Interviewer: The residue that catches my eye on this target is a glutamate in a loop, with a glycine right after it. What are we looking at?

Designer: The target is a copper ion binding protein from Granulicatella, possibly one domain of it. The glutamate is E27, and G28 follows it. Nearby are more charged residues, E30, K31 and E44, and the end of a helix with S24 and A25. Everything here, structures and binding outcomes alike, is computed, and nothing has been measured.
Target sequence: MIKEFKVEGLKCSGCAKAVENAVSAVEGVEKASVDFEAKKLTVEFLQDKAEEQKIIEAVSKAGYQAELA

Interviewer: And the binder?

Designer: It is a nanobody, numbered straight along the chain. In the starting model, W52, S54, S55 and L57 of CDR2 gather around E27, while K107 and R108 of CDR3 reach E30.
Starting design: QVQLVESGGGPVEAGGSLRLSCAASGRVDDNYVFAWFRQAPGKEREFLSVLWWSSGLASIADSVKGRFTMSRDPAKITVYLQMNGLKPEDTAVYYCAARDKNIGGPKRSAEEYDDWGQGTQVTVSS

Here is the predicted structure of the unmutated complex.
């Protein structure tokens, strides 16, 4: 299952990697990819249920903001 | 780093069951993710399942969903792969692998795993 999020506060590509790492650590996430120019986070889950709030929390703990696109 | 030792492989008849074990030693903590892969002769390693050590949450690849399950025993620091309804195409060397959950990268990709066991052979006869 794939979900997209808008990400606020990305100022450089290094910040994008920090978001990717934080989201990738969430249980059930296969991978996370940030398109820095589009300010979009794409998350692929290993299971049928998406836990969007856990993604939003992970991004917030990394110092940014995310919302479903 | 952790050291991983697989066991429980061997010959089995089609339709049978096996339970593979992967005993971990070294520093195992809540940051570890464990996975099972297999490799048939002449093929690349195939992802089977992943488990987050912290919670025991596991996910199984679609190709073996309904037949294989992954679990853990925290007291023995061991992960398991229960394989039911075995078929000749399940014949392969089965590998246990581990990585840090905080490193980015796909959980299905073998190159993202730092620690590997030696493998255990499963041979399914028809």
């Amino acid at each position: 299952m794939i979900k997209e999020f808008k990400v606020e506060g990305l100022k450089c590509s290094g910040c994008a990697k920090a978001v990717e790492n934080a989201v990738s650590a969430v249980e059930g996430v296969e991978k996370a990819s940030v398109d820095f120019e589009a300010k979009k986070l794409t998350v692929e889950f290993l299971q049928d249920k998406a836990e969007e709030q856990k993604i939003i929390e992970a991004v917030s703990k990394a110092g940014y903001q995310a919302e479903l696109a | 780093q952790v050291q991983l030792v697989e066991s429980g492989g061997g010959p089995v008849e089609a339709g049978g069951s096996l339970r593979l074990s992967c005993a971990a030693s070294g520093r195992v903590d809540d940051n570890y993710v464990f996975a099972w892969f297999r490799q048939a002769p002449g093929k690349e390693r195939e992802f089977l399942s992943v488990l987050w050590w912290s919670s025991g949450l596991a996910s199984i690849a679609d190709s073996v969903k309904g037949r294989f399950t992954m679990s853990r025993d925290p007291a023995k620091i061991t992960v398991y792969l229960q394989m039911n309804g075995l078929k000749p195409e399940d014949t392969a060397v089965y590998y246990c692998a581990a990585r840090d959950k905080n490193i980015g990268g796909p959980k299905r990709s073998a190159e993202e795993y730092d620690d590997w066991g030696q493998g255990t052979q499963v041979t399914v006869s028809s």

Interviewer: Begin with I103->V, in CDR3. What does the isoleucine do in the parent?

Designer: Very little: it only grazes the target's S24. Predicted affinity is essentially unchanged, so the starting design stays the parent. V103 grazes S24 in the same way. Both side chains are greasy and differ little in size, which probably explains the tie.

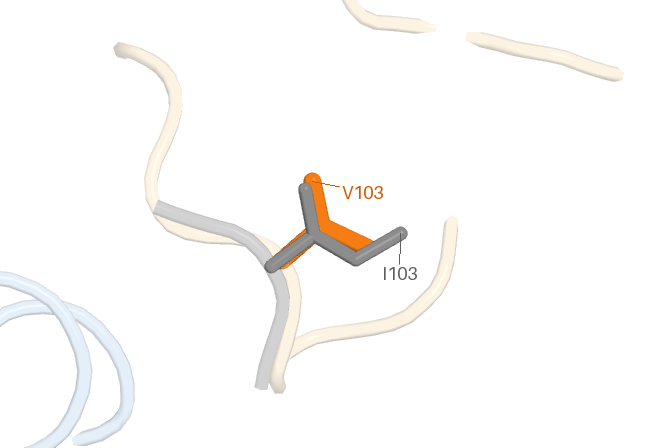
I103->V, with the old side chain in gray and the new one in orange; target residues would be blue, but none is close enough to be drawn. Throughout, dashed lines are the polar contacts of just the one model drawn; the text counts only contacts that most of the models share.

Interviewer: Now A58->T, in CDR2. Does A58 touch the target?

Designer: Not steadily. Even so, the design is a better predicted binder and becomes the parent. T58 makes no steady contact either. The changes are elsewhere: L57 now also rests against Q47, and the binder's K101 forms a salt bridge with E27. That pairing of opposite charges may help, but the contacts don't show how position 58 brings it about.

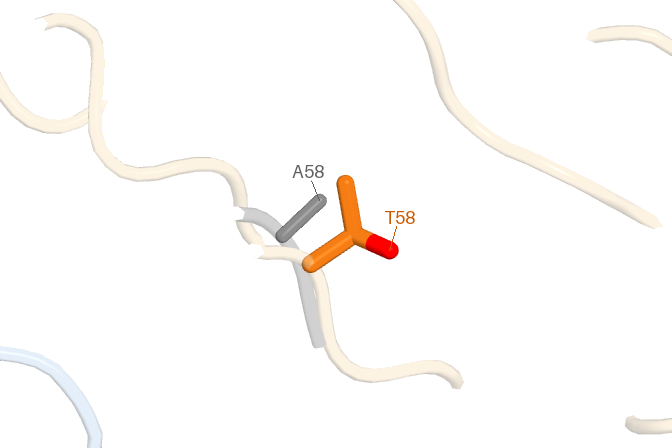
A58->T, with no target residue close enough to be drawn.

Interviewer: Next, D100->R in CDR3, which swaps an acid for a base.

Designer: D100 has no steady contact in the parent. With arginine, predicted affinity decreases, and the parent stays. R100 finds no steady partner, and K101 trades its salt bridge with E27 for contact with A25. Losing that charge pair is a plausible cost.

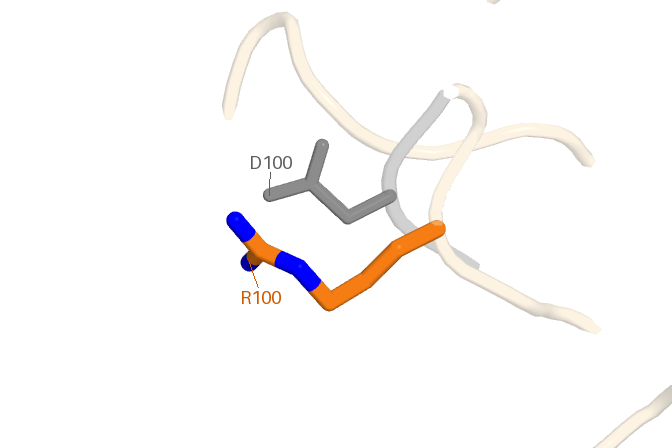
D100->R, with no target residue close enough to be drawn.

Interviewer: Then W52->H + S55->N, both in CDR2. What is at stake?

Designer: W52 lies against E27 and G28, and S55 hydrogen-bonds to E27. The modelled interface deteriorates severely, so the parent is kept. The model finds no placement it trusts for either new residue. Histidine is smaller than tryptophan and may cover less of the loop, but this design can't say how much each mutation contributes.

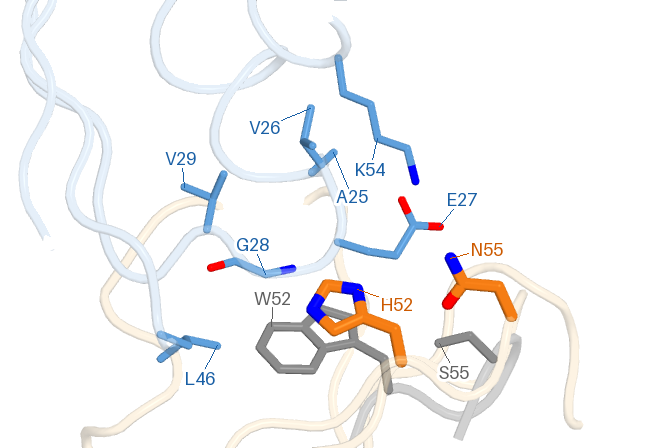
W52->H and S55->N beside target residues E27, G28 and L46.

Interviewer: I103->V comes back here, on the newer parent. Is anything different about I103?

Designer: It no longer has a steady contact with the target. The design is again level with its parent in predicted affinity, and the parent doesn't change. V103 makes no steady contact either, so a small trim to a side chain that isn't engaged would be expected to matter little.

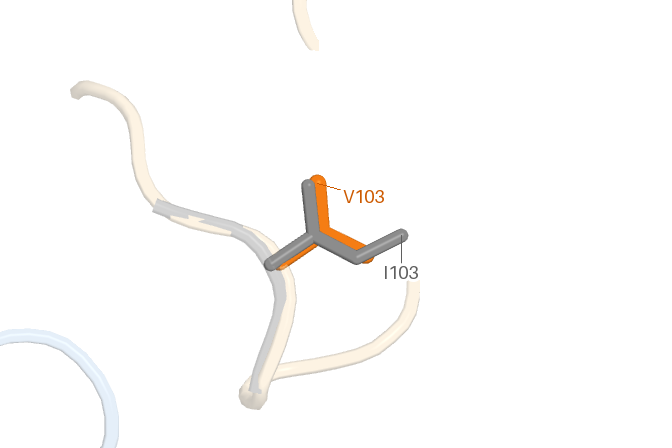
I103->V in the newer parent, with no target residue close enough to be drawn.

Interviewer: Now a group: S54->K + L57->I in CDR2, with I103->V + P106->H in CDR3.

Designer: In the parent, S54 hydrogen-bonds to E27, L57 rests against E27 and Q47, I103 has no steady contact, and P106 lightly meets E30 and K31. Together the four make a better predicted binder, which becomes the parent. K54 only brushes E27, and I57 sits against E27 and K49. H106 lies against K31 and hydrogen-bonds to E44, and V103 gains a backbone hydrogen bond to S24.

Interviewer: Is it all gain?

Designer: No. S59 loses its hydrogen bond to the backbone of L46, and K107 and R108 each lose a backbone hydrogen bond to E30. On the other side, S55 and K101 gain backbone hydrogen bonds, to E27 and to S24 and A25. Histidine's polar ring can bond to E44 where proline's side chain cannot, which may help, but the credit can't be divided.

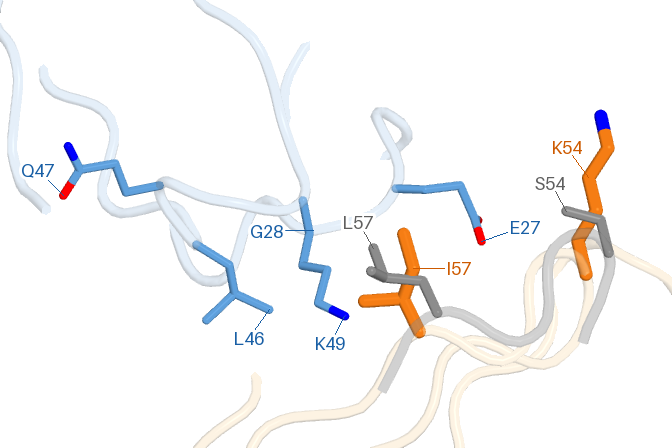
S54->K and L57->I beside target residues E27, Q47 and K49.

Interviewer: H106->R + K107->M, side by side in CDR3?

Designer: H106 has the contacts with K31 and E44 just described. K107's side chain hydrogen-bonds to S24 and to the backbones of S24 and V29, while its own backbone pairs with E30. The design is a far poorer predicted binder, and the parent stands. Neither new residue gets a reliable placement. Methionine can't replace lysine's charge or its hydrogen bonds, a likely part of the loss, though the arginine may contribute too.

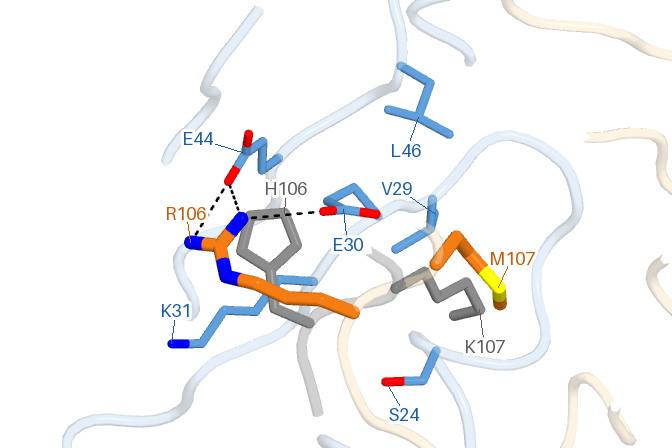
H106->R and K107->M beside target residues S24, V29, E30, K31 and E44.

Interviewer: So take K107->L by itself.

Designer: The same lysine contacts are at risk, and nothing else changes. Predicted affinity decreases sharply, and the parent remains. L107 has no dependable pose. Leucine is greasy and uncharged, so it probably leaves the polar partners at S24 and V29 unsatisfied. Here the loss does belong to position 107.

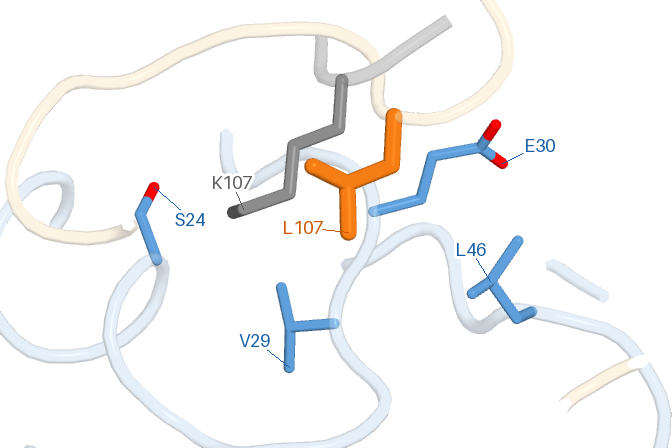
K107->L beside target residues S24, V29 and E30.

Interviewer: A wider set: Y32->H in CDR1, W52->R in CDR2, and K101->T + R108->P in CDR3.

Designer: Y32 has no steady contact. W52 covers E27, G28 and L46. K101 forms a salt bridge with E27 and bonds to S24 and A25 through its backbone, and R108 forms a salt bridge with E30. The modelled interface deteriorates badly, and the parent is kept. None of the four new residues is placed with confidence. Threonine and proline carry no charge to pair with E27 and E30, which probably hurts, but the four effects can't be separated.

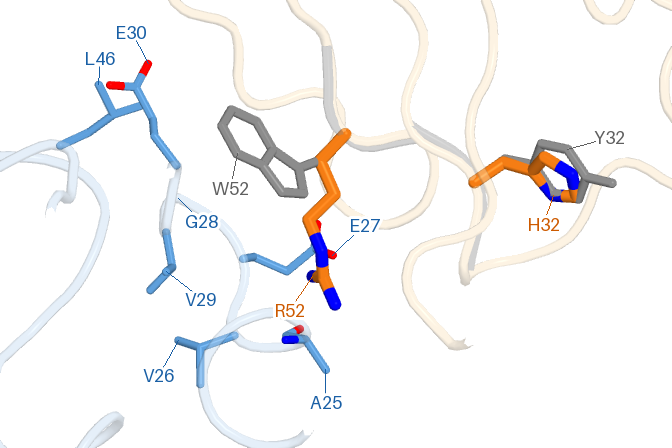
Y32->H and W52->R, laid onto the earlier design's pose, beside target residues E27, G28, E30 and L46.

Interviewer: S55->G now, a single mutation in CDR2.

Designer: S55 lies against E27 and hydrogen-bonds to it through both side chain and backbone. With glycine, the design is a much poorer predicted binder, so the parent holds. The model offers no trustworthy pose for G55. Glycine has no side chain to bond to E27, the simplest explanation for the drop.

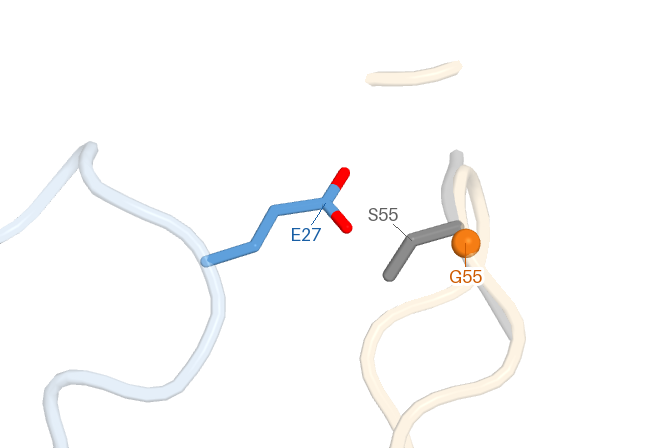
S55->G beside target residue E27.

Interviewer: D100->R returns, this time with E112->T, also in CDR3.

Designer: Neither D100 nor E112 has a steady contact in the parent. Predicted affinity increases strongly, and this design becomes the parent. R100 and T112 don't touch the target steadily either. N102 now meets A25, while K101 loses its backbone hydrogen bonds to S24 and A25, and V103 loses its own to S24.

Interviewer: Why would that be better?

Designer: The contacts don't explain it. D100->R alone did worse on an earlier parent, and E112->T hasn't been modelled alone, so the gain belongs to the pair in this background.

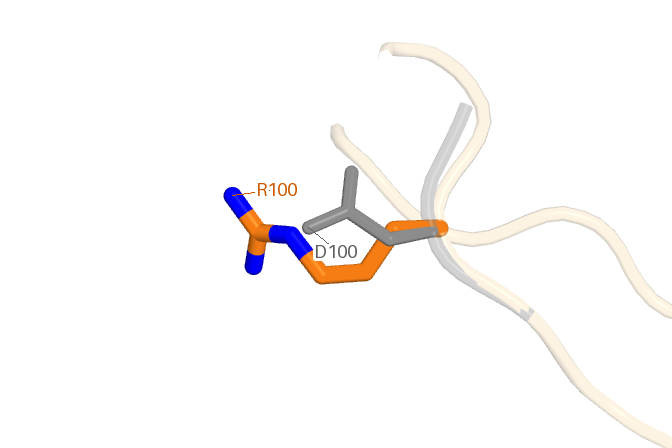
D100->R, with no target residue close enough to be drawn.

Interviewer: Next, D30->N in CDR1, V50->H + S55->T in CDR2, and R108->K in CDR3.

Designer: D30 and V50 only graze E27 and E30. S55 holds E27 through side chain and backbone, and R108 has its salt bridge with E30. The result is a far poorer predicted binder, and the parent stays. H50 gains a hydrogen bond to E30, and T55 keeps one to E27 but loses the backbone bond. K108 hardly meets E30, and W52, S59 and K107 lose contacts there too. Lysine keeps the positive charge but not the salt bridge, so weaker hold on E30 is a reasonable suspect among four mutations.

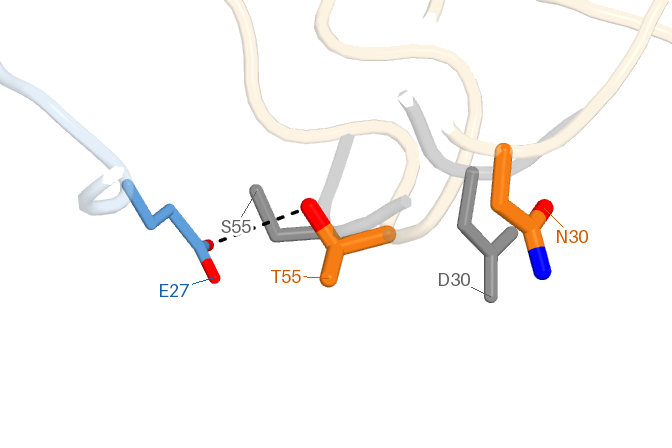
D30->N and S55->T beside target residue E27.

Interviewer: S55->H + S59->F in CDR2, with N102->H + K107->S in CDR3?

Designer: S55 bonds to E27, S59 hydrogen-bonds to E30 and rests on L46, N102 meets A25, and K107 holds S24, V29 and E30. The modelled interface deteriorates greatly, and the parent is unchanged. All four replacements lack a confident placement. Serine is much shorter than lysine and uncharged, so it probably can't do K107's work, though the other three may also cost something.

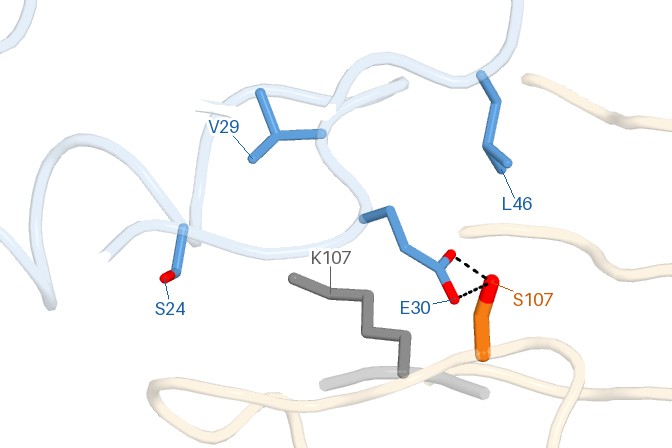
K107->S beside target residues S24, V29 and E30.

Interviewer: And S55->D + S59->E in CDR2, with G104->F + K107->D in CDR3?

Designer: The two serines and K107 have the roles just described, and G104 makes a backbone hydrogen bond to N21. Predicted affinity decreases heavily, and the parent survives. No new residue is placed reliably. Three of the four mutations bring acids to a surface that already presents E27 and E30, so repulsion between like charges is a likely factor.

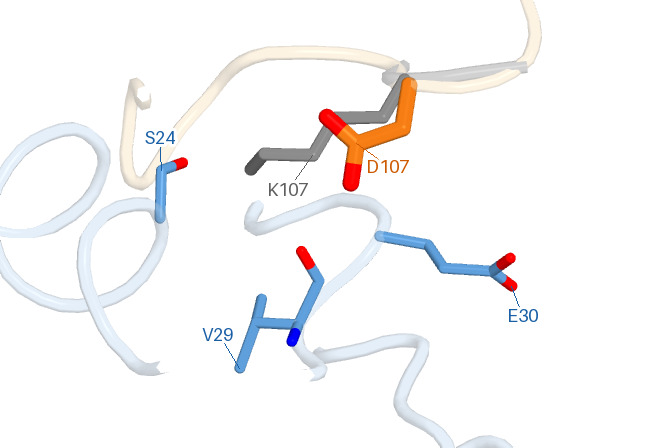
K107->D, laid onto the earlier design's pose, beside target residues S24, V29 and E30.

Interviewer: W52->Y, alone. One aromatic for another.

Designer: In this parent, W52 spreads over E27, G28, V29, E30 and L46. With tyrosine, the design is a far poorer predicted binder, and the parent is retained. Y52 still covers E27, G28 and L46 and hydrogen-bonds to the backbone of V29. K101 and V103 even gain backbone hydrogen bonds to S24, but S59 loses its bond to E30. Tyrosine is smaller, and the lost contact with E30 suggests it covers too little.

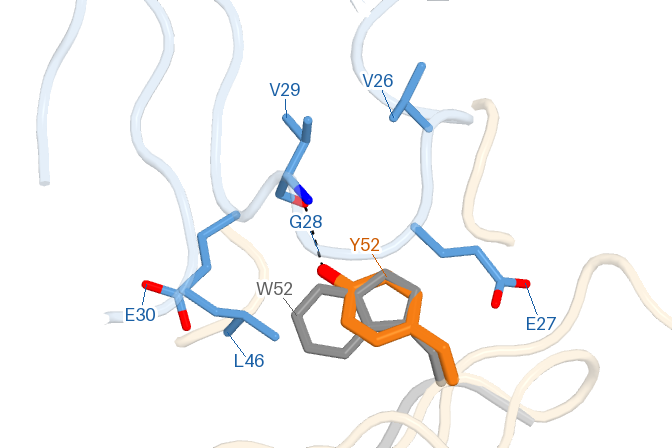
W52->Y beside target residues E27, G28, V29, E30 and L46.

Interviewer: And W52->H, without any partner mutation?

Designer: The tryptophan has the same broad contacts to lose. The modelled interface deteriorates drastically, and the parent keeps its place. H52 reaches only E27 and G28, with a hydrogen bond to the backbone of G28. L46, V29 and E30 are left uncovered by this residue, and S59 again loses its bond to E30. The smaller ring is the likely reason.

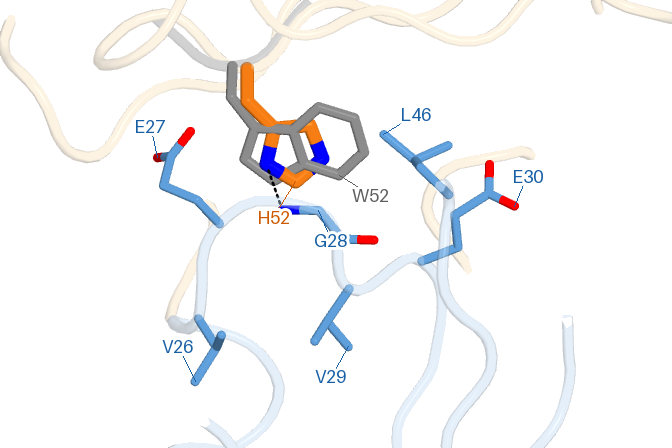
W52->H beside target residues E27, G28, V29, E30 and L46.

Interviewer: Which design comes out on top?

Designer: The parent that carries S54->K, L57->I, A58->T, D100->R, I103->V, P106->H and E112->T. It is predicted to bind far better than the start, with moderate confidence in its modelled interface.
Best design: QVQLVESGGGPVEAGGSLRLSCAASGRVDDNYVFAWFRQAPGKEREFLSVLWWKSGITSIADSVKGRFTMSRDPAKITVYLQMNGLKPEDTAVYYCAARRKNVGGHKRSAETYDDWGQGTQVTVSS

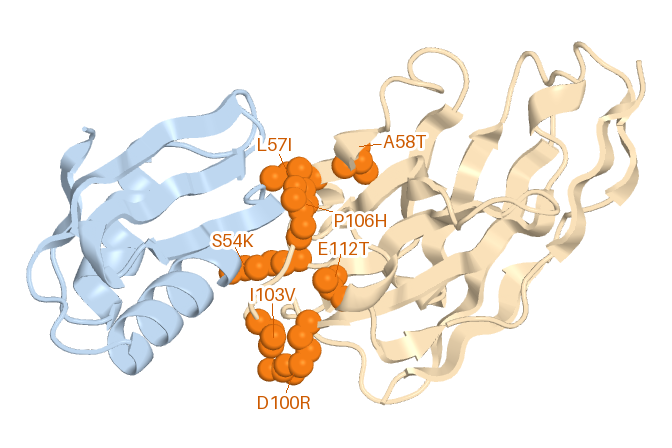
The whole final complex, with the target in pale blue, the binder in pale orange, and the side chains that differ from the start as orange spheres.

Interviewer: So what does this target want from a binder?

Designer: The predictions favor a broad aromatic at position 52, and specifically tryptophan, over the E27-G28 loop and L46: tyrosine and histidine each fail alone. At 55 they favor serine, small and able to hydrogen-bond to E27. Glycine fails alone there, and every other replacement fails in company. At 107 they favor lysine, whose side chain bonds at S24 and V29. Leucine fails alone, and methionine, serine and aspartate fail within groups.

Interviewer: And the less certain positions?

Designer: Positive charge at 101 and 108 suits E27 and E30, though replacements there are modelled only in groups. H106, facing K31 and E44, arrives with a favorable group, as do K54 and I57 near E27. Valine and isoleucine look interchangeable at 103. T58 helps without touching the target, and R100 with T112 helps for reasons the contacts don't reveal. What to avoid is shrinking W52, stripping the side chain from S55, or making K107 greasy. Putting acids opposite E27 and E30 also looks unwise, though that rests on a single combined design.